Designing an antibody Fv against a HIT family protein

The target was a HIT family protein from Bacteroidota: MASIFTKIINGEIPSYKIAENDQYIAILDAFPLVEGHVLVIPKQEVDKIFDLDKETYSGLMDFAYDIAKAIEKAIPCLRVGVAVVGLEVPHVHVHLVPLNSMDDINFKNPKLQLDSTQMYVIAEKIKSSL

The starting Fv, with each chain numbered sequentially, was: VH: QVQLVQSGAEVKKPGASVKVSCKASGYPFTDLNIHWVRQAPGQGLEYMGWINPENGRTNYAQKFQGRVTMTRDTSISTVYMEVRRLRSDDTAVYYCATGFYYIDVWGQGTLVTVSS VL: DIVMTQSPSSLSASVGDRVTITCRASQNVEIWLHWYQHEPGKAPKLLIYAASRLQGGVTSRFSGSGSGTDFTLTISTLQPEDFATYYCLQGFSSPQTFGGGTKVDIK

In silico complex, binder last:
């Protein structure tokens, strides 16, 4: 059964897209820890990040770098944190999290509840900074 | 403030068709799928399907395949849901709904009554 | 289609009671299960999304838990305004599918 991210990539489930190319997609996290929490995802469905071949892995991180720079411009933060976990969804995704404290990247925290208008504003801010 | 506004109540005879409209506002229209859900009197909520307004792709629940058609007009930010060959058990309130990742905004509902 | 089995189909409880409603999916839906409250004459209202996340503006008396195939909606302290029918919806696989609903009557 295809992962939730493959369904998003195929247009079955809509997302707040930040950027996309033939190999990678960046979207707002559906359950953001903070405003501007972005997921960077290879279109190839691989469970574990270190099971990617090095070329795909390197390209994923290059894509993430560009997205992180845009987030830093668009979202007030001290820096953008980077994390890969992957225990809930068996499809590689890199978390890009705007940080103002160490606790901002605590996956046990309650997630933000943003409505679609708020999510659109956030996505447009980041996109316009690319 | 995503908002969905549906067309008004309809009364139809068995064998006819009904086309319910759902006008979206408060967001870029092609960015969200529009779902349709109905509830017949005394029954639970029943999922009918979705349309992707960007490309017109649809998915219908098996029960409705062949009788339901969903379309969109991007110039007026509106989707349409048509049920053909109406039967009395198609009497229901029909809702359009939308959201990212999960449905969180609903139209007000459209009562369709099928009676002779 | 993924079949959602919701139980009980109805229940009666007193104000102040703890109420538990369950949903079982015929296939793994991960966390993509949502809970809705539906009152006659109104559109459904989202309470809980992604199994356990409380929708903005919804009272914290509502909570959700579970993943995979087994899910629970809990009302910690039932209030008179909680009279309604509750539905689970899986949003993991197309077509999405509702559970059969649970009508909650206040004694």
């Amino acid at each position: 059964m295809a992962s939730i991210f493959t369904k998003i990539i195929n247009g079955e489930i809509p997302s707040y897209k930040i950027a996309e190319n033939d190999q990678y997609i960046a979207i707002l996290d559906a359950f953001p820890l903070v405003e501007g929490h972005v997921l960077v995802i290879p279109k190839q469905e691989v469970d574990k990040i270190f099971d990617l071949d090095k070329e795909t892995y390197s390209g994923l991180m290059d894509f993430a770098y560009d997205i992180a720079k845009a987030i830093e411009k668009a979202i007030p933060c001290l820096r953008v944190g980077v994390a890969v976990v992957g225990l809930e969804v068996p499809h590689v995704h890199v978390h890009l999290v705007p940080l103002n404290s160490m606790d901002d990247i605590n996956f046990k925290n309650p997630k933000l509840q943003l409505d679609s208008t708020q999510m659109y504003v956030i996505a447009e801010k980041i996109k316009s900074s690319l | 403030q995503v908002q969905l506004v549906q067309s008004g109540a309809e009364v139809k005879k068995p064998g006819a068709s009904v086309k319910v409209s759902c006008k979206a506002s408060g967001y870029p229209f092609t960015d969200l799928n529009i779902h349709w859900v109905r509830q017949a009197p005394g029954q639970g909520l029943e999922y009918m399907g979705w349309i992707n307004p960007e490309n017109g792709r649809t998915n219908y629940a098996q029960k409705f395949q062949g009788r339901v058609t969903m379309t969109r007009d991007t110039s007026i930010s509106t989707v349409y849901m048509e049920v053909r060959r109406l039967r009395s058990d198609d009497t229901a309130v029909y809702y359009c709904a939308t959201g990212f990742y999960y449905i969180d905004v609903w139209g007000q509902g459209t009562l369709v009554t099928v009676s002779s | 289609d993924i079949v959602m089995t919701q139980s009980p189909s109805s229940l009666s409880a007193s104000v102040g009671d703890r109420v538990t409603i369950t949903c079982r999916a015929s296939q793994n839906v991960e966390i993509w299960l949502h809970w809705y409250q539906h009152e006659p004459g109104k559109a459904p209202k989202l309470l809980i999304y992604a199994a356990s996340r409380l929708q903005g503006g919804v009272t914290s008396r509502f909570s959700g838990s579970g993943s995979g195939t087994d899910f629970t909606l809990t009302i910690s302290t039932l209030q008179p305004e909680d009279f309604a029918t509750y539905y689970c919806l899986q949003g993991f696989s197309s077509p999405q599918t509702f559970g059969g609903g649970t009508k909650v009557d206040i004694k």

Every structure here, and every gain, loss or tie in binding, was computed rather than measured.

The first variant carried heavy-chain N52Y. The starting Fv, which served as the initial working design, could not be placed reliably on the target, so the asparagine's contacts were unknown. The replacement was predicted to make the Fv bind worse. The variant's placement was also uncertain, leaving no contacts to explain the loss.

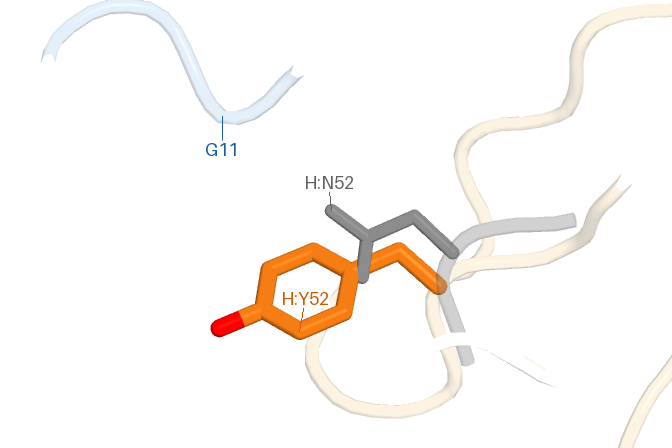
Heavy-chain N52Y, with the old side chain in gray, the new one in orange and target G11 in blue. Throughout, dashed lines are the polar contacts of just the one model drawn; the text follows the consensus of the predictions, so the two can differ.

Heavy-chain Y101E exchanged a CDR-H3 tyrosine, its partners likewise unknown, for glutamate. Against the target, this form was predicted to perform worse than the working design. No dependable binding mode emerged, so the cost of trading a ring for a charge could not be traced to any contact.

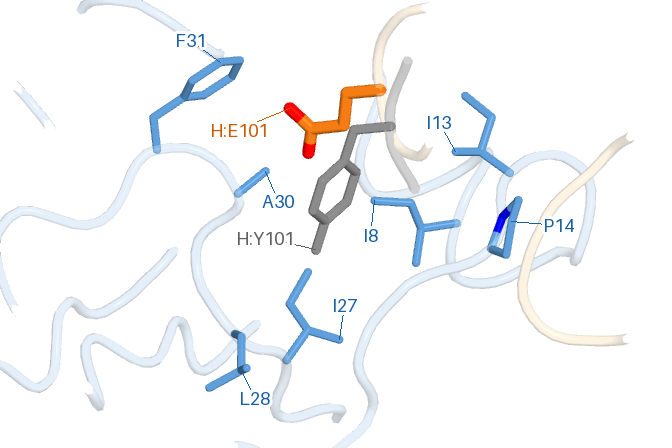
Heavy-chain Y101E with target I8, I13, P14, I27, L28, A30 and F31.

Heavy-chain L32F enlarged a hydrophobic CDR-H1 residue that had no established contacts. For L32F, computed binding was lower. The stiffer, bulkier ring may have fitted less well, but the complex remained too uncertain to tell.

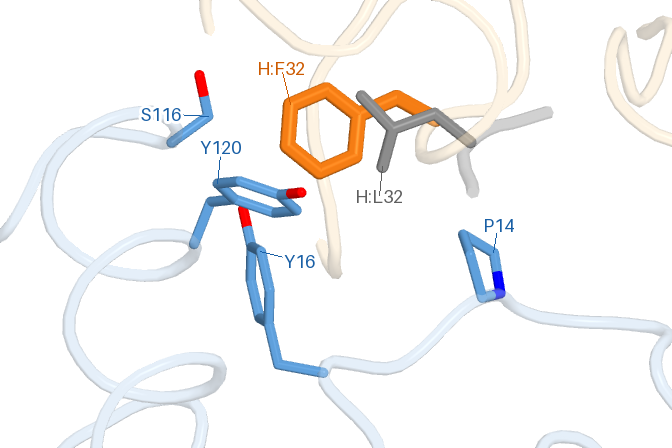
Heavy-chain L32F with target P14, Y16, S116 and Y120.

Heavy-chain Y102D put aspartate in place of another CDR-H3 tyrosine with unknown partners. The change was predicted to weaken binding, and the starting Fv remained the working design. Again there was no reliable structure, though the result hinted that a small acid was a poor substitute for a ring here.

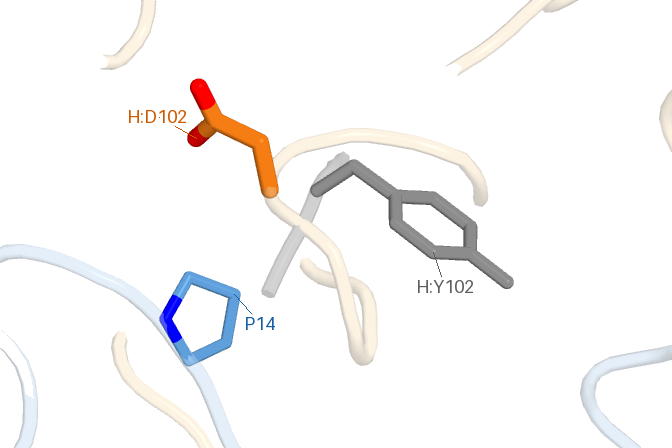
Heavy-chain Y102D with target P14, the old binder overlaid on the new pose.

Heavy-chain Y102W replaced that same tyrosine with tryptophan. Against the target, this form was predicted to perform far better, and it became the working design. The Fv now had a well-defined placement, with heavy-chain W102 resting against target A30 and F31. The broad indole probably covered this nonpolar patch better than tyrosine could, and such a patch would offer little to aspartate.

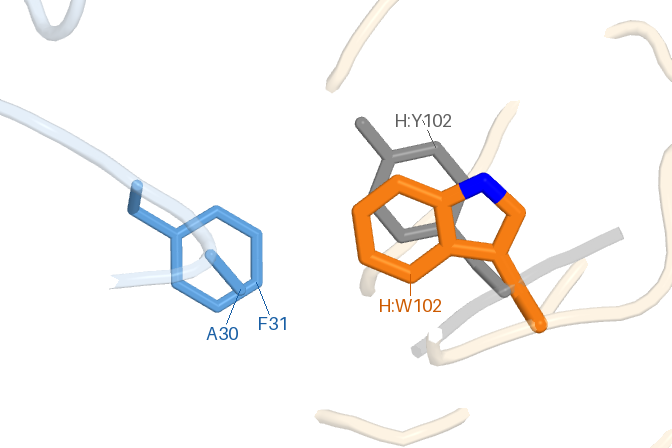
Heavy-chain Y102W with target A30 and F31.

Light-chain W32A substituted alanine for a CDR-L1 tryptophan that lay against target I4 and F31. For W32A, predicted binding was far lower. The Fv no longer settled into a clear position. A methyl group presumably could not span the two hydrophobic side chains as the indole had.

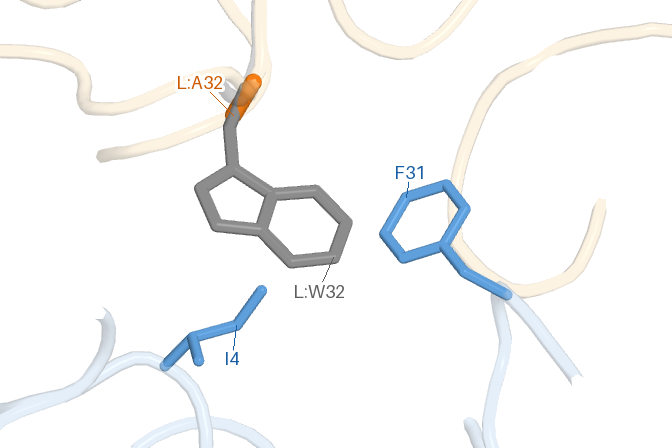
Light-chain W32A with target I4 and F31.

Light-chain F92G changed a CDR-L3 phenylalanine that contacted target M1 and I4 and hydrogen-bonded through its own backbone to target K7. The replacement made the Fv bind far worse in the prediction. Its placement became uncertain too. Glycine removed the ring and may also have loosened the backbone that made the hydrogen bond.

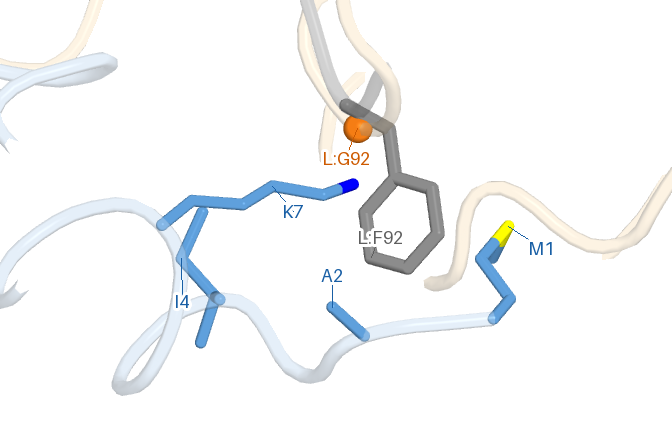
Light-chain F92G with target M1, A2, I4 and K7.

Light-chain R53W replaced a CDR-L2 arginine that leaned on target F31 and K111. The modelled R53W form performed on a par with the working design and was not kept. Tryptophan touched the same two residues, so its extra bulk apparently bought nothing new.

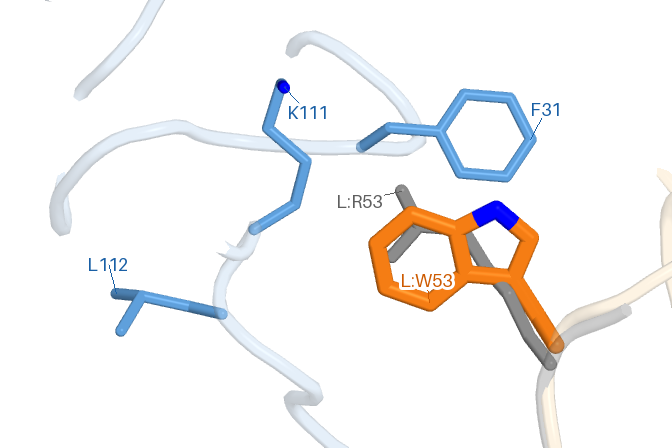
Light-chain R53W with target F31, K111 and L112.

Light-chain R53F put phenylalanine in place of that arginine, beside target F31 and K111. For R53F, predicted binding was higher, and the replacement joined heavy-chain Y102W in the working design. Phenylalanine kept both contacts and added target Q113. Removing a positive charge near a lysine was unlikely to be the whole reason, since tryptophan had done that too. The smaller ring probably fitted the site better.

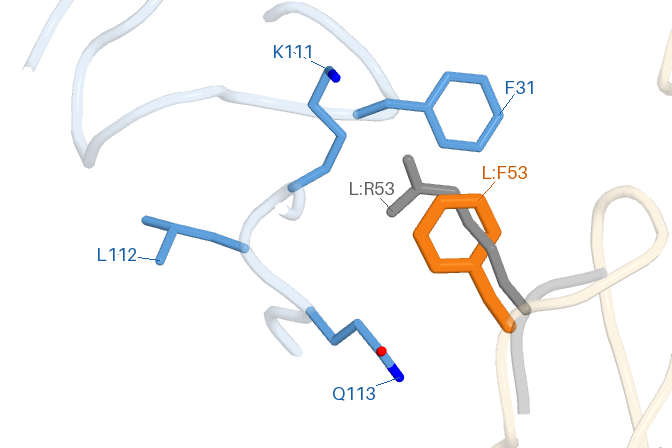
Light-chain R53F with target F31, K111, L112 and Q113.

Light-chain S94N altered a CDR-L3 serine that sat against target E12 and hydrogen-bonded to it through both backbone and side chain. The change was predicted to make the Fv bind worse. Asparagine kept a side-chain hydrogen bond but lost the backbone bond and the close packing. Its greater length likely held the glutamate away from the loop.

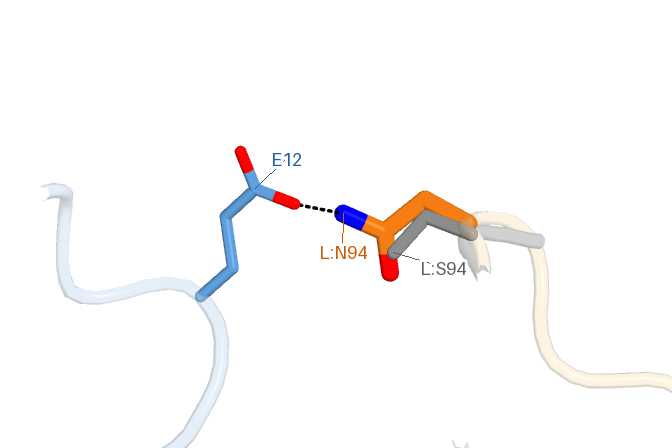
Light-chain S94N with target E12.

Heavy-chain P28T swapped a CDR-H1 proline, which rested on target Y120, for threonine. Against the target, this form was predicted to outperform the working design, and it was carried forward. Threonine formed a hydrogen bond to Y120 in place of the packing contact. Its hydroxyl, which proline lacks, seemed a better partner for the tyrosine.

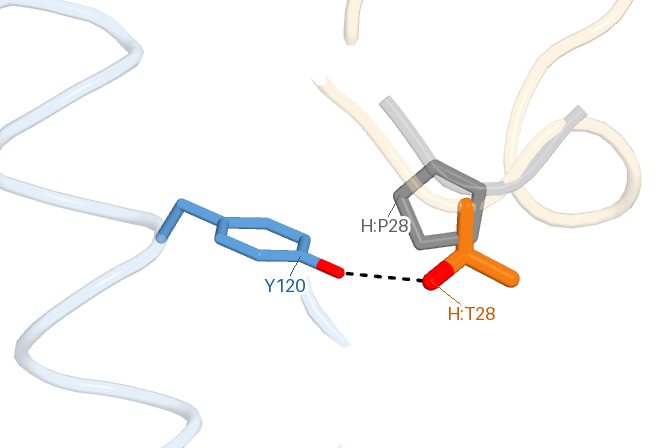
Heavy-chain P28T with target Y120.

Light-chain G91Q added a side chain to a CDR-L3 glycine that only grazed target I13. For G91Q, computed binding was lower. Glutamine made no more of that contact, while heavy-chain F100 lost its packing with target P14 and light-chain F92 lost its packing with target I4. The added bulk probably nudged neighbouring residues out of place.

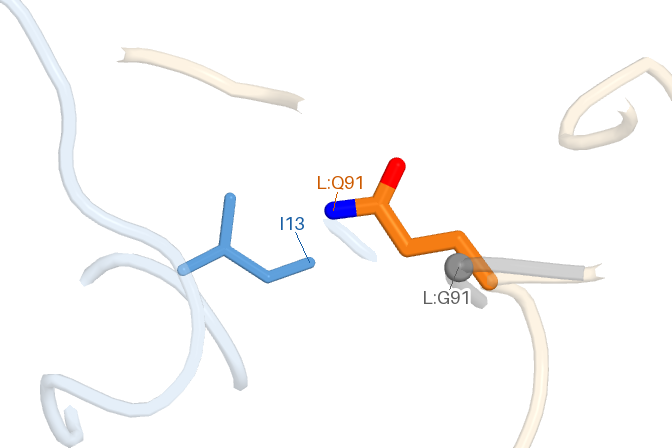
Light-chain G91Q with target I13.

Heavy-chain E54K reversed the charge of a CDR-H2 residue that had no consistent contact with the target. The replacement was predicted to leave binding about the same, so the working design kept its glutamate. The new lysine lay near the positive charge of target K17. Any repulsion was apparently mild, perhaps because both flexible side chains could turn toward water.

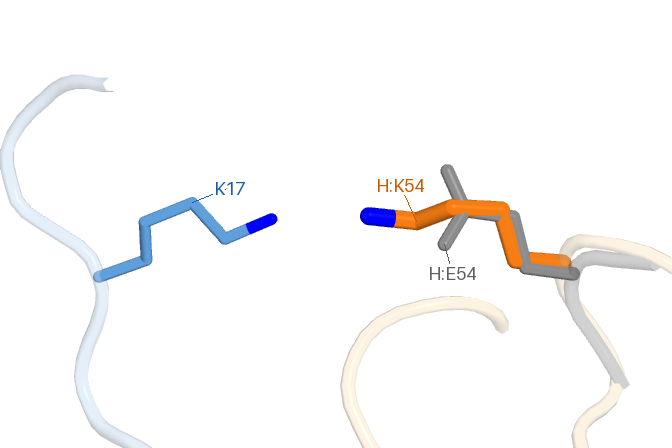
Heavy-chain E54K with target K17.

Heavy-chain Y101T revisited a CDR-H3 tyrosine whose surroundings were now defined. It nestled against target I8, S15, Y16 and A30, made a backbone-to-backbone hydrogen bond with target P14, and bonded through its hydroxyl to the backbone of target L28. The Y101T form was predicted to perform far worse than the working design. No trustworthy placement remained. Threonine was probably too short to fill the site or carry its hydroxyl to L28, and, like the glutamate tried earlier, it lacked the ring.

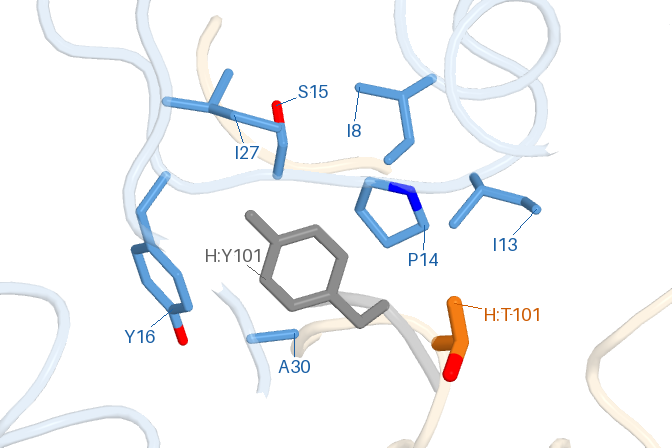
Heavy-chain Y101T with target I8, I13, P14, S15, Y16, I27 and A30.

Heavy-chain N33D changed a CDR-H1 asparagine that hydrogen-bonded to the backbone of target G11 and E12 and touched target P14. For N33D, predicted binding was far lower. Aspartate kept only the P14 contact. Elsewhere, heavy-chain W50 and F100 lost their packing with target E12 and P14 respectively, heavy-chain R57 lost its hydrogen bond to the backbone of target N10, and heavy-chain D31 came near the like charge of target E124. Asparagine can donate hydrogen bonds to backbone carbonyls and charged aspartate cannot, which likely unsettled this whole region.

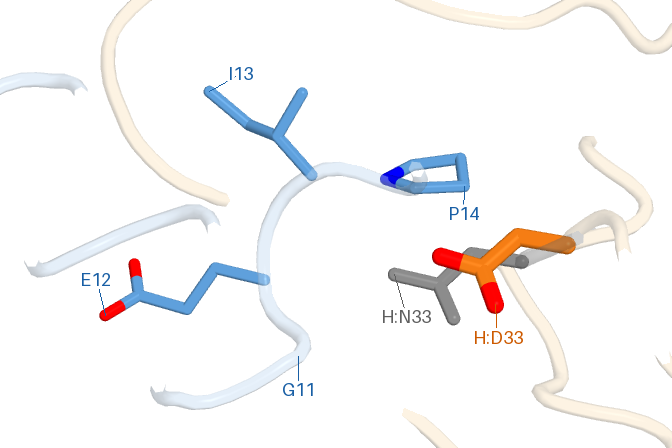
Heavy-chain N33D with target G11, E12, I13 and P14.

The best design overall combined heavy-chain P28T/Y102W with light-chain R53F. It had a well-defined modelled interface and was predicted to bind far better than the starting Fv.

Its sequence was: VH: QVQLVQSGAEVKKPGASVKVSCKASGYTFTDLNIHWVRQAPGQGLEYMGWINPENGRTNYAQKFQGRVTMTRDTSISTVYMEVRRLRSDDTAVYYCATGFYWIDVWGQGTLVTVSS VL: DIVMTQSPSSLSASVGDRVTITCRASQNVEIWLHWYQHEPGKAPKLLIYAASFLQGGVTSRFSGSGSGTDFTLTISTLQPEDFATYYCLQGFSSPQTFGGGTKVDIK

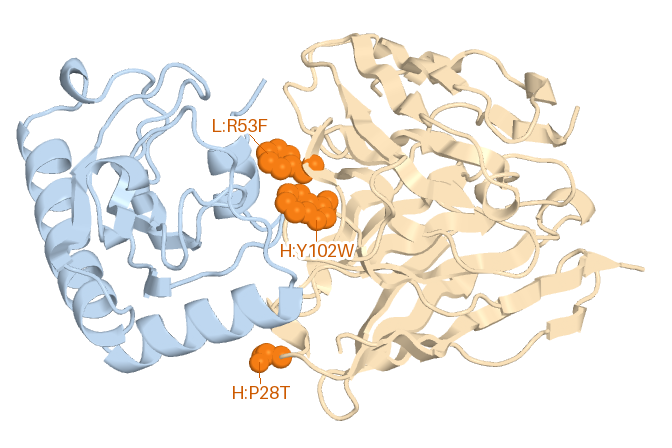
The whole final complex, with the target in pale blue, the binder in pale orange and the side chains that differ from the start as orange spheres.

Against this target, the predictions favored aromatic side chains over the nonpolar surfaces. Heavy-chain Y101 supplied both a ring and a hydroxyl, beside heavy-chain F100 on target P14 to Y16. Tryptophan suited heavy-chain position 102, over target A30 and F31, and light-chain position 32, over target I4 and F31. Phenylalanine suited light-chain position 92, at the target's N terminus, and light-chain position 53, where the larger tryptophan brought no gain.

They also favored small, neutral hydrogen-bonding residues around those rings: heavy-chain N33 for the backbone of target G11 and E12, light-chain S94 for the target E12 side chain, and heavy-chain T28 for target Y120. They argued against trimming the aromatic anchors, placing acids at heavy-chain positions 33, 101 or 102, and adding bulk at heavy-chain positions 32 and 52 or light-chain positions 91 and 94.